# An antibody Fv against a Streptomycetaceae phosphopantetheine-binding protein

Target, a phosphopantetheine-binding protein from Streptomycetaceae: MPEIPPTDAFSLERIRQDVADVLQIDPQELDDDELLVYQGMDSIRLMTLVQRWRDKGTEVTFVDLAGEATIKRWRDQLGTP

Starting Fv, with heavy (H:) and light (L:) chains each numbered sequentially: VH: QVQLQESGPGLVKPSETLSLTCTVSGFTGTRYRWHWVRQAPGKGLEWLGVINHRGRQFYNTPFTSRLTISVDTSKNQFSLKLSSVTAADTAVYYCARSDKTALVHWGQGTLVTVSS VL: EIVLTQSPDFQSVTPKEKVTITCRASQSISKLLHWYQQKPDQSPKLLIKHATTLESGIPSRFSGSGSGTDFTLTINSLEAEDAATYYCQQSFMIPYTFGQGTKLEIK

Every structure and effect described here comes from computational prediction rather than measurement.

## CDR-H3 and CDR-L3

The first variant carries H:T101Y, replacing a CDR-H3 threonine that lies against target Glu68 and hydrogen-bonds to it. The predicted outcome for binding is a decline. The tyrosine cannot be placed reliably, but its ring may be too large for a spot that suits a short hydroxyl side chain. The starting Fv remains the parent, the design on which the next mutation is made.

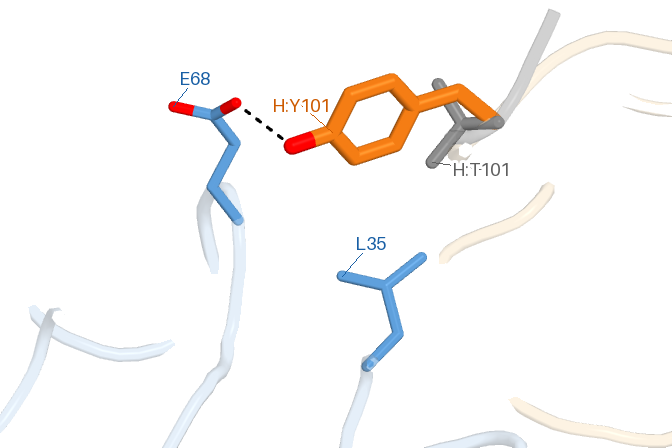
H:T101Y beside target Leu35 and Glu68, with the old side chain in gray, the new one in orange and target residues in blue. Each close-up shows one of several predicted models, with close polar atoms joined by dashes; the discussion ignores those that don't recur across predictions.

L:I94L alters a CDR-L3 isoleucine that rests on target Val37 and Tyr38. Computed affinity turns out about the same, and the parent is kept. Leucine touches both residues, which suggests that either isomer can cover this hydrophobic patch, although H:Thr101 loses its contacts with target Glu68 in this model.

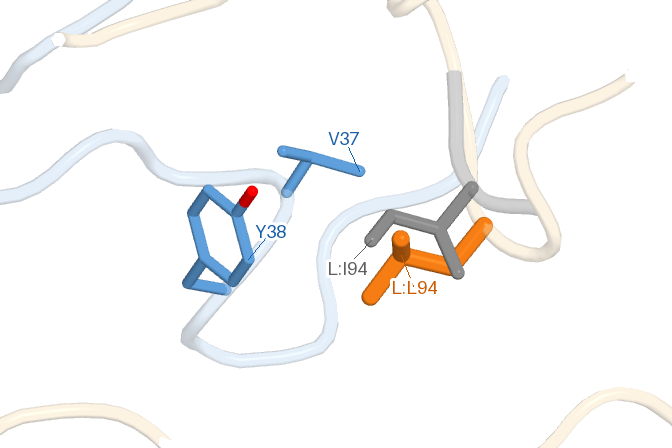
L:I94L beside target Val37 and Tyr38.

Next door, L:M93N replaces a methionine that only grazes target Val37 and Ser43. The change greatly increases predicted affinity, and this variant becomes the parent. Asparagine sits against target Asp42 and hydrogen-bonds to both the backbone and the side chain of Ser43. A short amide probably suits this polar spot better than a long, nonpolar side chain.

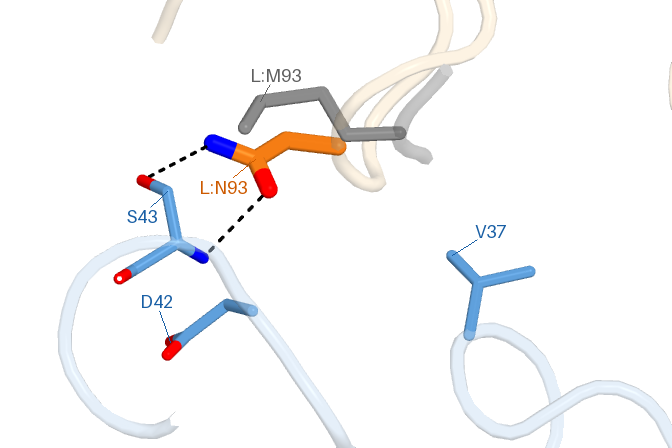
L:M93N beside target Val37, Asp42 and Ser43.

## CDR-H2, CDR-L1 and CDR-H1

In CDR-H2, H:R56I removes an arginine that leans on target Gln39. When it is introduced into the parent, modelled binding declines sharply. No dependable structure emerges. A branched hydrocarbon may be a poor neighbor for glutamine, but the arginine's modest contact does not explain so large a loss.

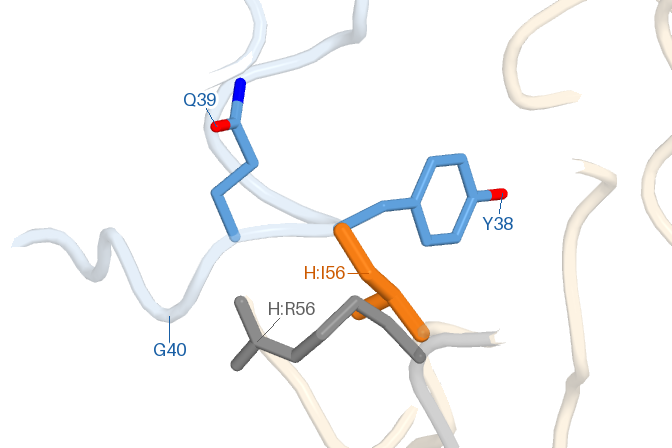
H:R56I laid onto the parent's pose, with target Tyr38, Gln39 and Gly40.

H:N52F, in the same loop, replaces an asparagine that hydrogen-bonds to target Glu34. After this mutation, the binder is expected to hold the target far more loosely than the parent does. The ring's position is uncertain, but phenylalanine cannot donate that hydrogen bond and may crowd the acid.

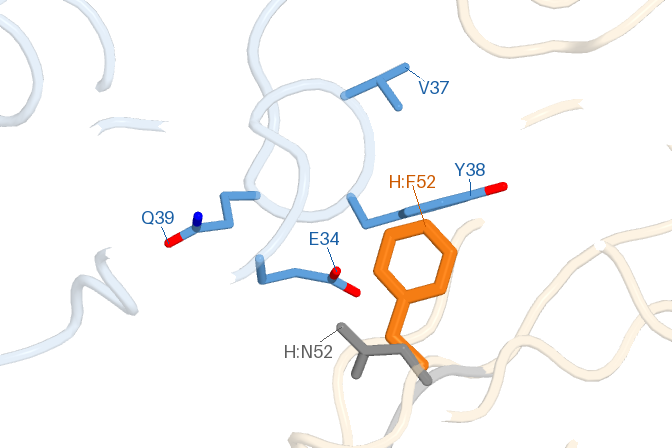
H:N52F laid onto the parent's pose, with target Glu34, Val37, Tyr38 and Gln39.

L:L32K puts a charge in place of the CDR-L1 leucine that covers target Gly67 and Glu68. If this mutation were made, binding would be severely compromised, according to the prediction. The model settles on no clear arrangement. Although Glu68 offers an opposite charge, a compact nonpolar surface may matter more here than a possible salt bridge.

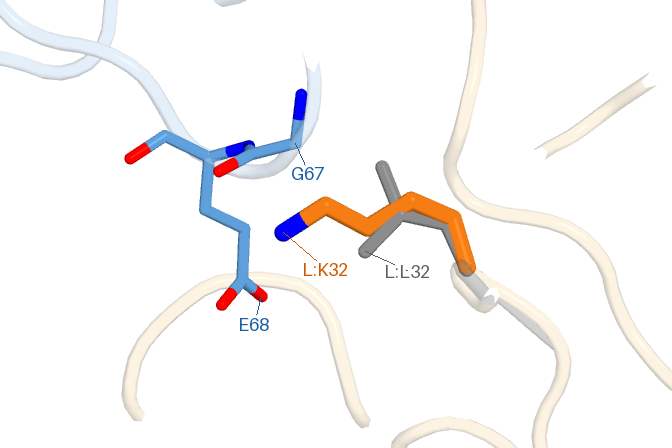
L:L32K laid onto the parent's pose, with target Gly67 and Glu68.

H:F58L shrinks a CDR-H2 phenylalanine that spans target Tyr38, Gln39 and Gly40. The computed outcome is essentially no change in binding, so the parent stays. Leucine contacts target Val37 and Tyr38, and nearby interactions shift: H:Arg56 gains a hydrogen bond to the Tyr38 backbone, for example, while H:Arg31 loses its salt bridge to target Asp33. The gains and losses may roughly cancel.

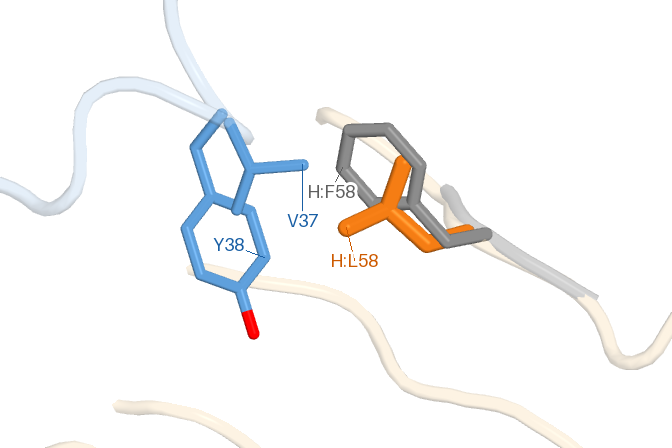
H:F58L with target Val37 and Tyr38, the parent laid onto the variant's pose.

H:H53F + L:L32E changes a CDR-H2 histidine touching target Glu34 together with the leucine over target Gly67 and Glu68. Predicted affinity turns out much lower. Neither new side chain can be located with confidence. Glutamate could repel Glu68, and phenylalanine offers Glu34 no polar partner, but their effects cannot be separated.

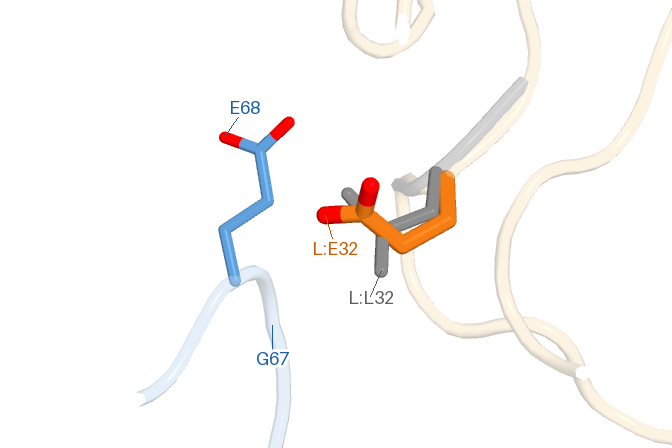
L:L32E laid onto the parent's pose, with target Gly67 and Glu68.

H:R31K + L:L32F alters that leucine again, along with a CDR-H1 arginine that forms salt bridges to target Asp31 and Asp33. Together they greatly decrease modelled affinity. Phenylalanine still covers target Gly67 and Glu68, whereas lysine bridges only to Asp31, and some packing is lost elsewhere. Arginine's broad charged group may be better at spanning both aspartates, though the larger ring could also be responsible.

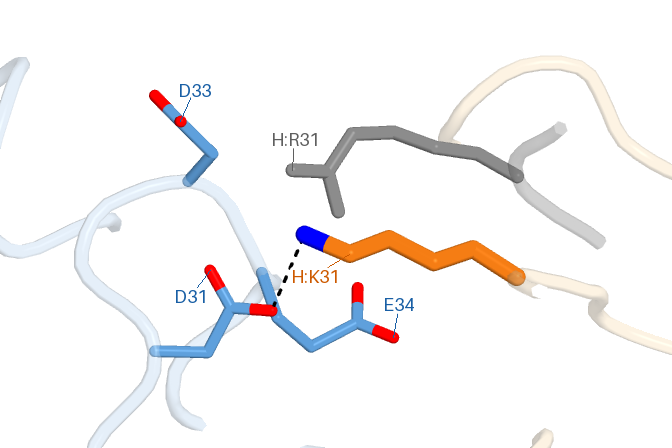
H:R31K beside target Asp31, Asp33 and Glu34.

## Around target Val37 and Tyr38

L:I94V shortens the CDR-L3 isoleucine lying on target Val37 and Tyr38. When it enters the parent, predicted binding declines. Valine just brushes Val37 and no longer reaches Tyr38. Since leucine is tolerated, reach seems to matter more here than the branching pattern.

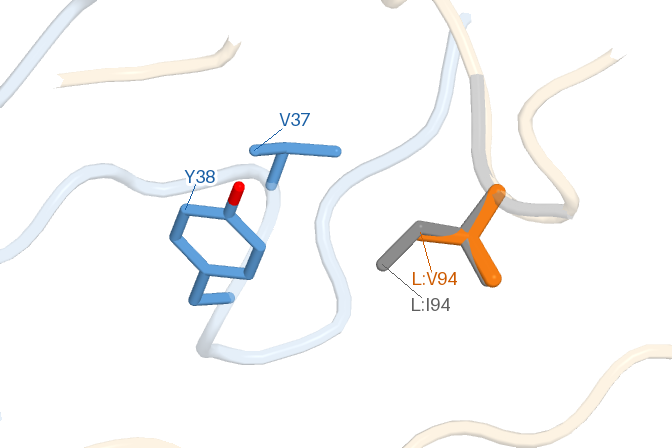
L:I94V beside target Val37 and Tyr38.

H:T101Y is now made in the parent carrying L:Asn93, where the threonine touches target Tyr38 and Glu68 and hydrogen-bonds to Glu68 through both backbone and side chain. After the mutation, the binder is predicted to grip far more loosely than the parent. Again there is no trustworthy placement, consistent with a bulky ring disrupting a close polar fit.

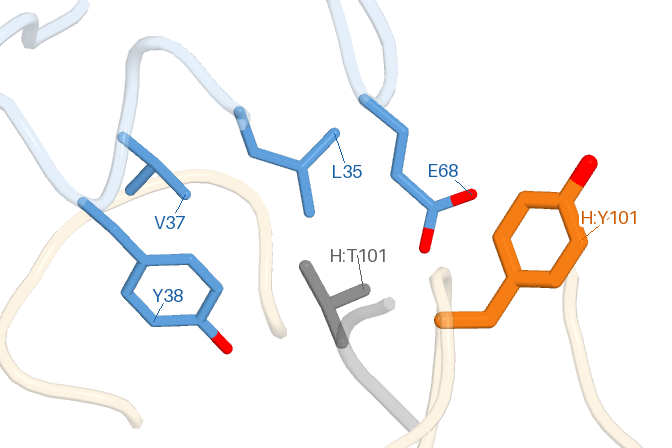
H:T101Y laid onto the parent's pose, with target Leu35, Val37, Tyr38 and Glu68.

H:H35M + L:N93S replaces a CDR-H1 histidine that abuts target Tyr38 and the asparagine that engages target Asp42 and Ser43. If both were made, binding would be expected to suffer badly. The resulting geometry is unclear. Serine may be too short to reproduce the amide's hydrogen bonds, and methionine may fit Tyr38 less well, but neither mutation is tested alone.

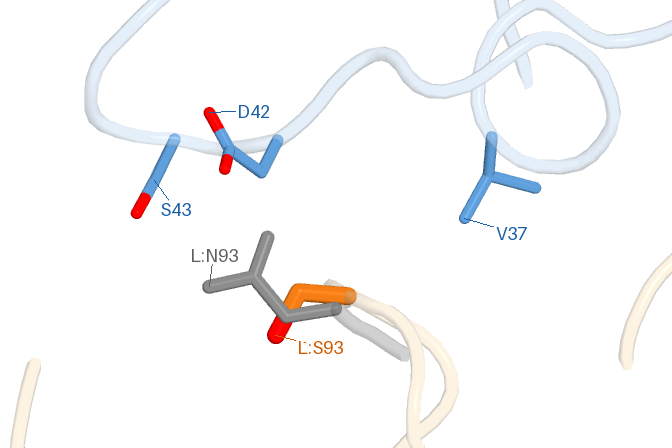
L:N93S laid onto the parent's pose, with target Val37, Asp42 and Ser43.

H:T30S + L:Y96F changes a CDR-H1 threonine with no lasting target contact and a CDR-L3 tyrosine that touches and hydrogen-bonds to target Tyr38. The predicted outcome is an improvement in binding, and both mutations pass into the new parent. Serine also makes no stable contact, while phenylalanine stays against Tyr38 without the hydrogen bond. That bond therefore looks dispensable, perhaps because burying a hydroxyl has its own cost, but the gain cannot be assigned to either mutation.

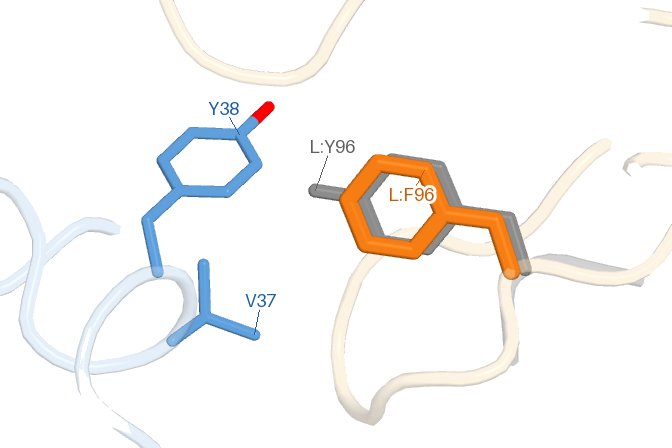
L:Y96F beside target Val37 and Tyr38.

H:N52W returns to the CDR-H2 asparagine that hydrogen-bonds to target Glu34. Computed affinity comes out lower. Tryptophan spreads over target Glu34, Tyr38 and Gln39, but the hydrogen bond is gone and H:His53 loses touch with Glu34. As with phenylalanine, aromatic bulk appears to be a poor substitute for a small polar donor.

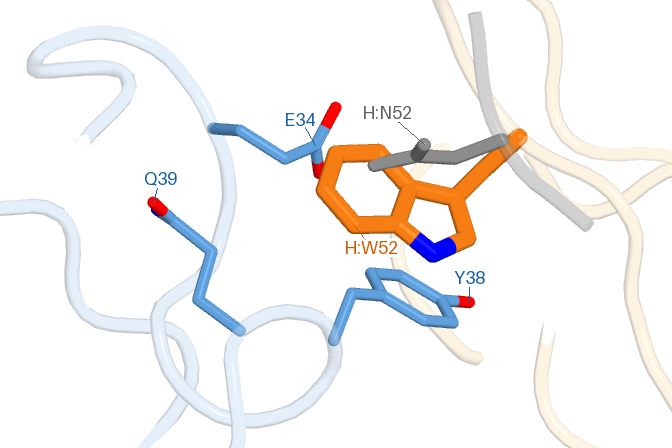
H:N52W beside target Glu34, Tyr38 and Gln39.

L:I94L is repeated in the current parent, whose isoleucine still meets target Val37 and Tyr38. The change does not appreciably alter predicted affinity and is not kept. This time leucine contacts only Val37. Set beside the valine result, this suggests that firm contact with Val37 is the position's main contribution.

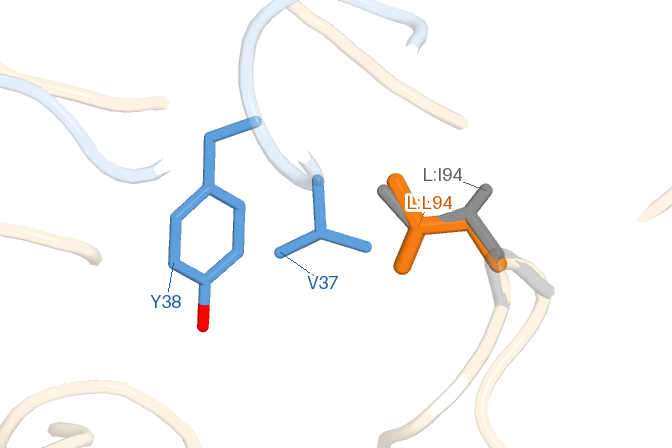
L:I94L beside target Val37 and Tyr38.

## Around target Gln39, Ser43 and Phe62

H:R56F + L:N93P replaces the CDR-H2 arginine, here only skimming target Tyr38 and Gln39, and the CDR-L3 asparagine that hydrogen-bonds to target Ser43. When the pair is introduced, modelled binding falls steeply. Neither residue has a reliable position. Proline cannot supply the amide's hydrogen bonds and may distort the loop, but losing H:Arg56 is also costly in the isoleucine variant, so either mutation could be to blame.

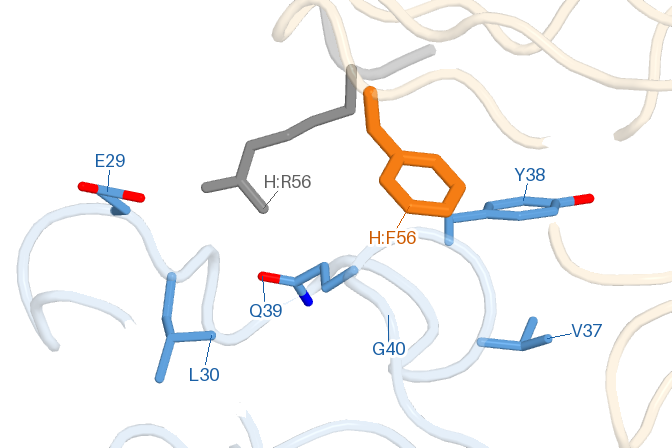
H:R56F with target Glu29, Leu30, Val37, Tyr38, Gln39 and Gly40.

L:F92L replaces a CDR-L3 phenylalanine seated against target Phe62 and Ala66. Afterward, the binder is predicted to hold the target more tightly, and the variant becomes the parent. Leucine keeps the Phe62 contact and meets target Ser43 in place of Ala66. The smaller hydrophobic side chain may settle more easily between Ser43 and Phe62.

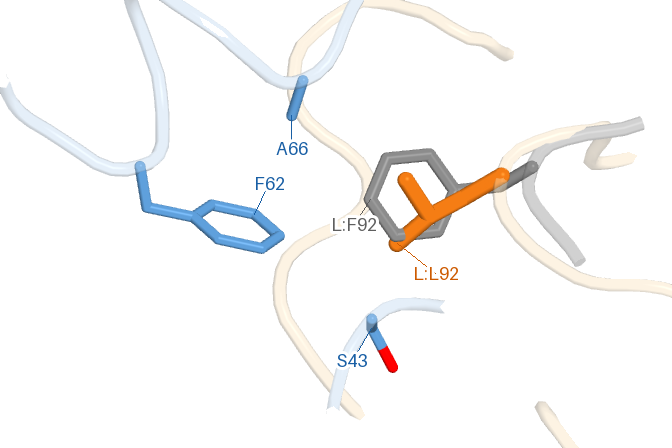
L:F92L beside target Ser43, Phe62 and Ala66.

H:F58L is repeated in this parent, where the CDR-H2 ring still lies across target Tyr38, Gln39 and Gly40. If it were made, binding would be expected to stay much the same, and phenylalanine is retained. Leucine touches only Tyr38, while H:Arg56 gains a hydrogen bond to the Gln39 backbone that may offset the lost packing.

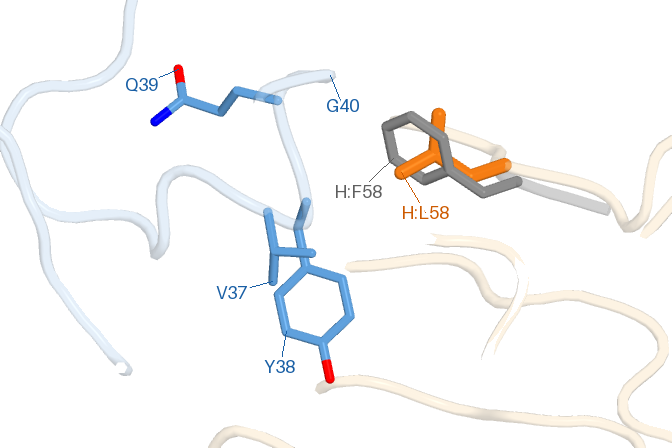
H:F58L beside target Val37, Tyr38, Gln39 and Gly40.

## The whole interface

The best design carries H:T30S + L:F92L + L:M93N + L:Y96F. It is predicted to bind far better than the starting Fv, and its interface is modelled with confidence.

Final sequence: VH: QVQLQESGPGLVKPSETLSLTCTVSGFTGSRYRWHWVRQAPGKGLEWLGVINHRGRQFYNTPFTSRLTISVDTSKNQFSLKLSSVTAADTAVYYCARSDKTALVHWGQGTLVTVSS VL: EIVLTQSPDFQSVTPKEKVTITCRASQSISKLLHWYQQKPDQSPKLLIKHATTLESGIPSRFSGSGSGTDFTLTINSLEAEDAATYYCQQSLNIPFTFGQGTKLEIK

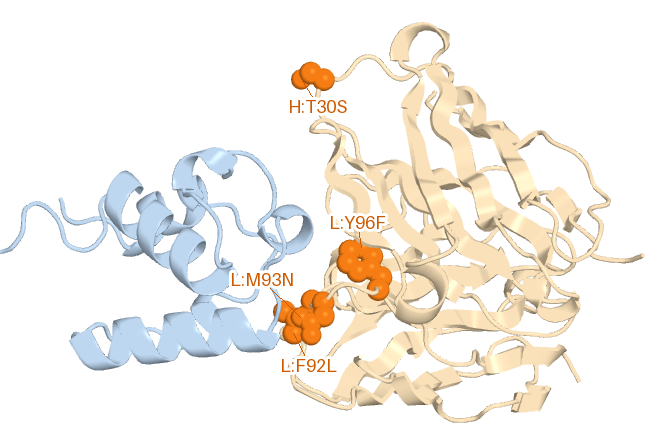
The final complex, with the target in pale blue, the binder in pale orange and side chains that differ from the start as orange spheres.

The predictions favor a binder that surrounds target Tyr38 with close packing, supplied here by residues including H:His35, H:Val50, H:Phe58, L:Ile94 and L:Phe96. Leucine serves about equally well at H:58 and L:94, and the ring at L:96 needs no hydroxyl. The clearest single gains lie near target Ser43, with a hydrogen-bonding asparagine at L:93 and a medium-sized hydrophobic leucine at L:92 that also reaches target Phe62.

At the target's acidic Asp31, Asp33 and Glu34, the favored design offers salt bridges from H:Arg31, H:Arg33 and H:Arg54, plus a small hydrogen-bond donor at H:52. Target Glu68 takes hydrogen bonds from H:Thr101 and L:His50, with nonpolar L:Leu32 alongside.

The predictions argue against aromatic bulk at H:52 or H:101, a charge at L:32, a side chain as short as valine at L:94, and a hydrophobic replacement for H:Arg56.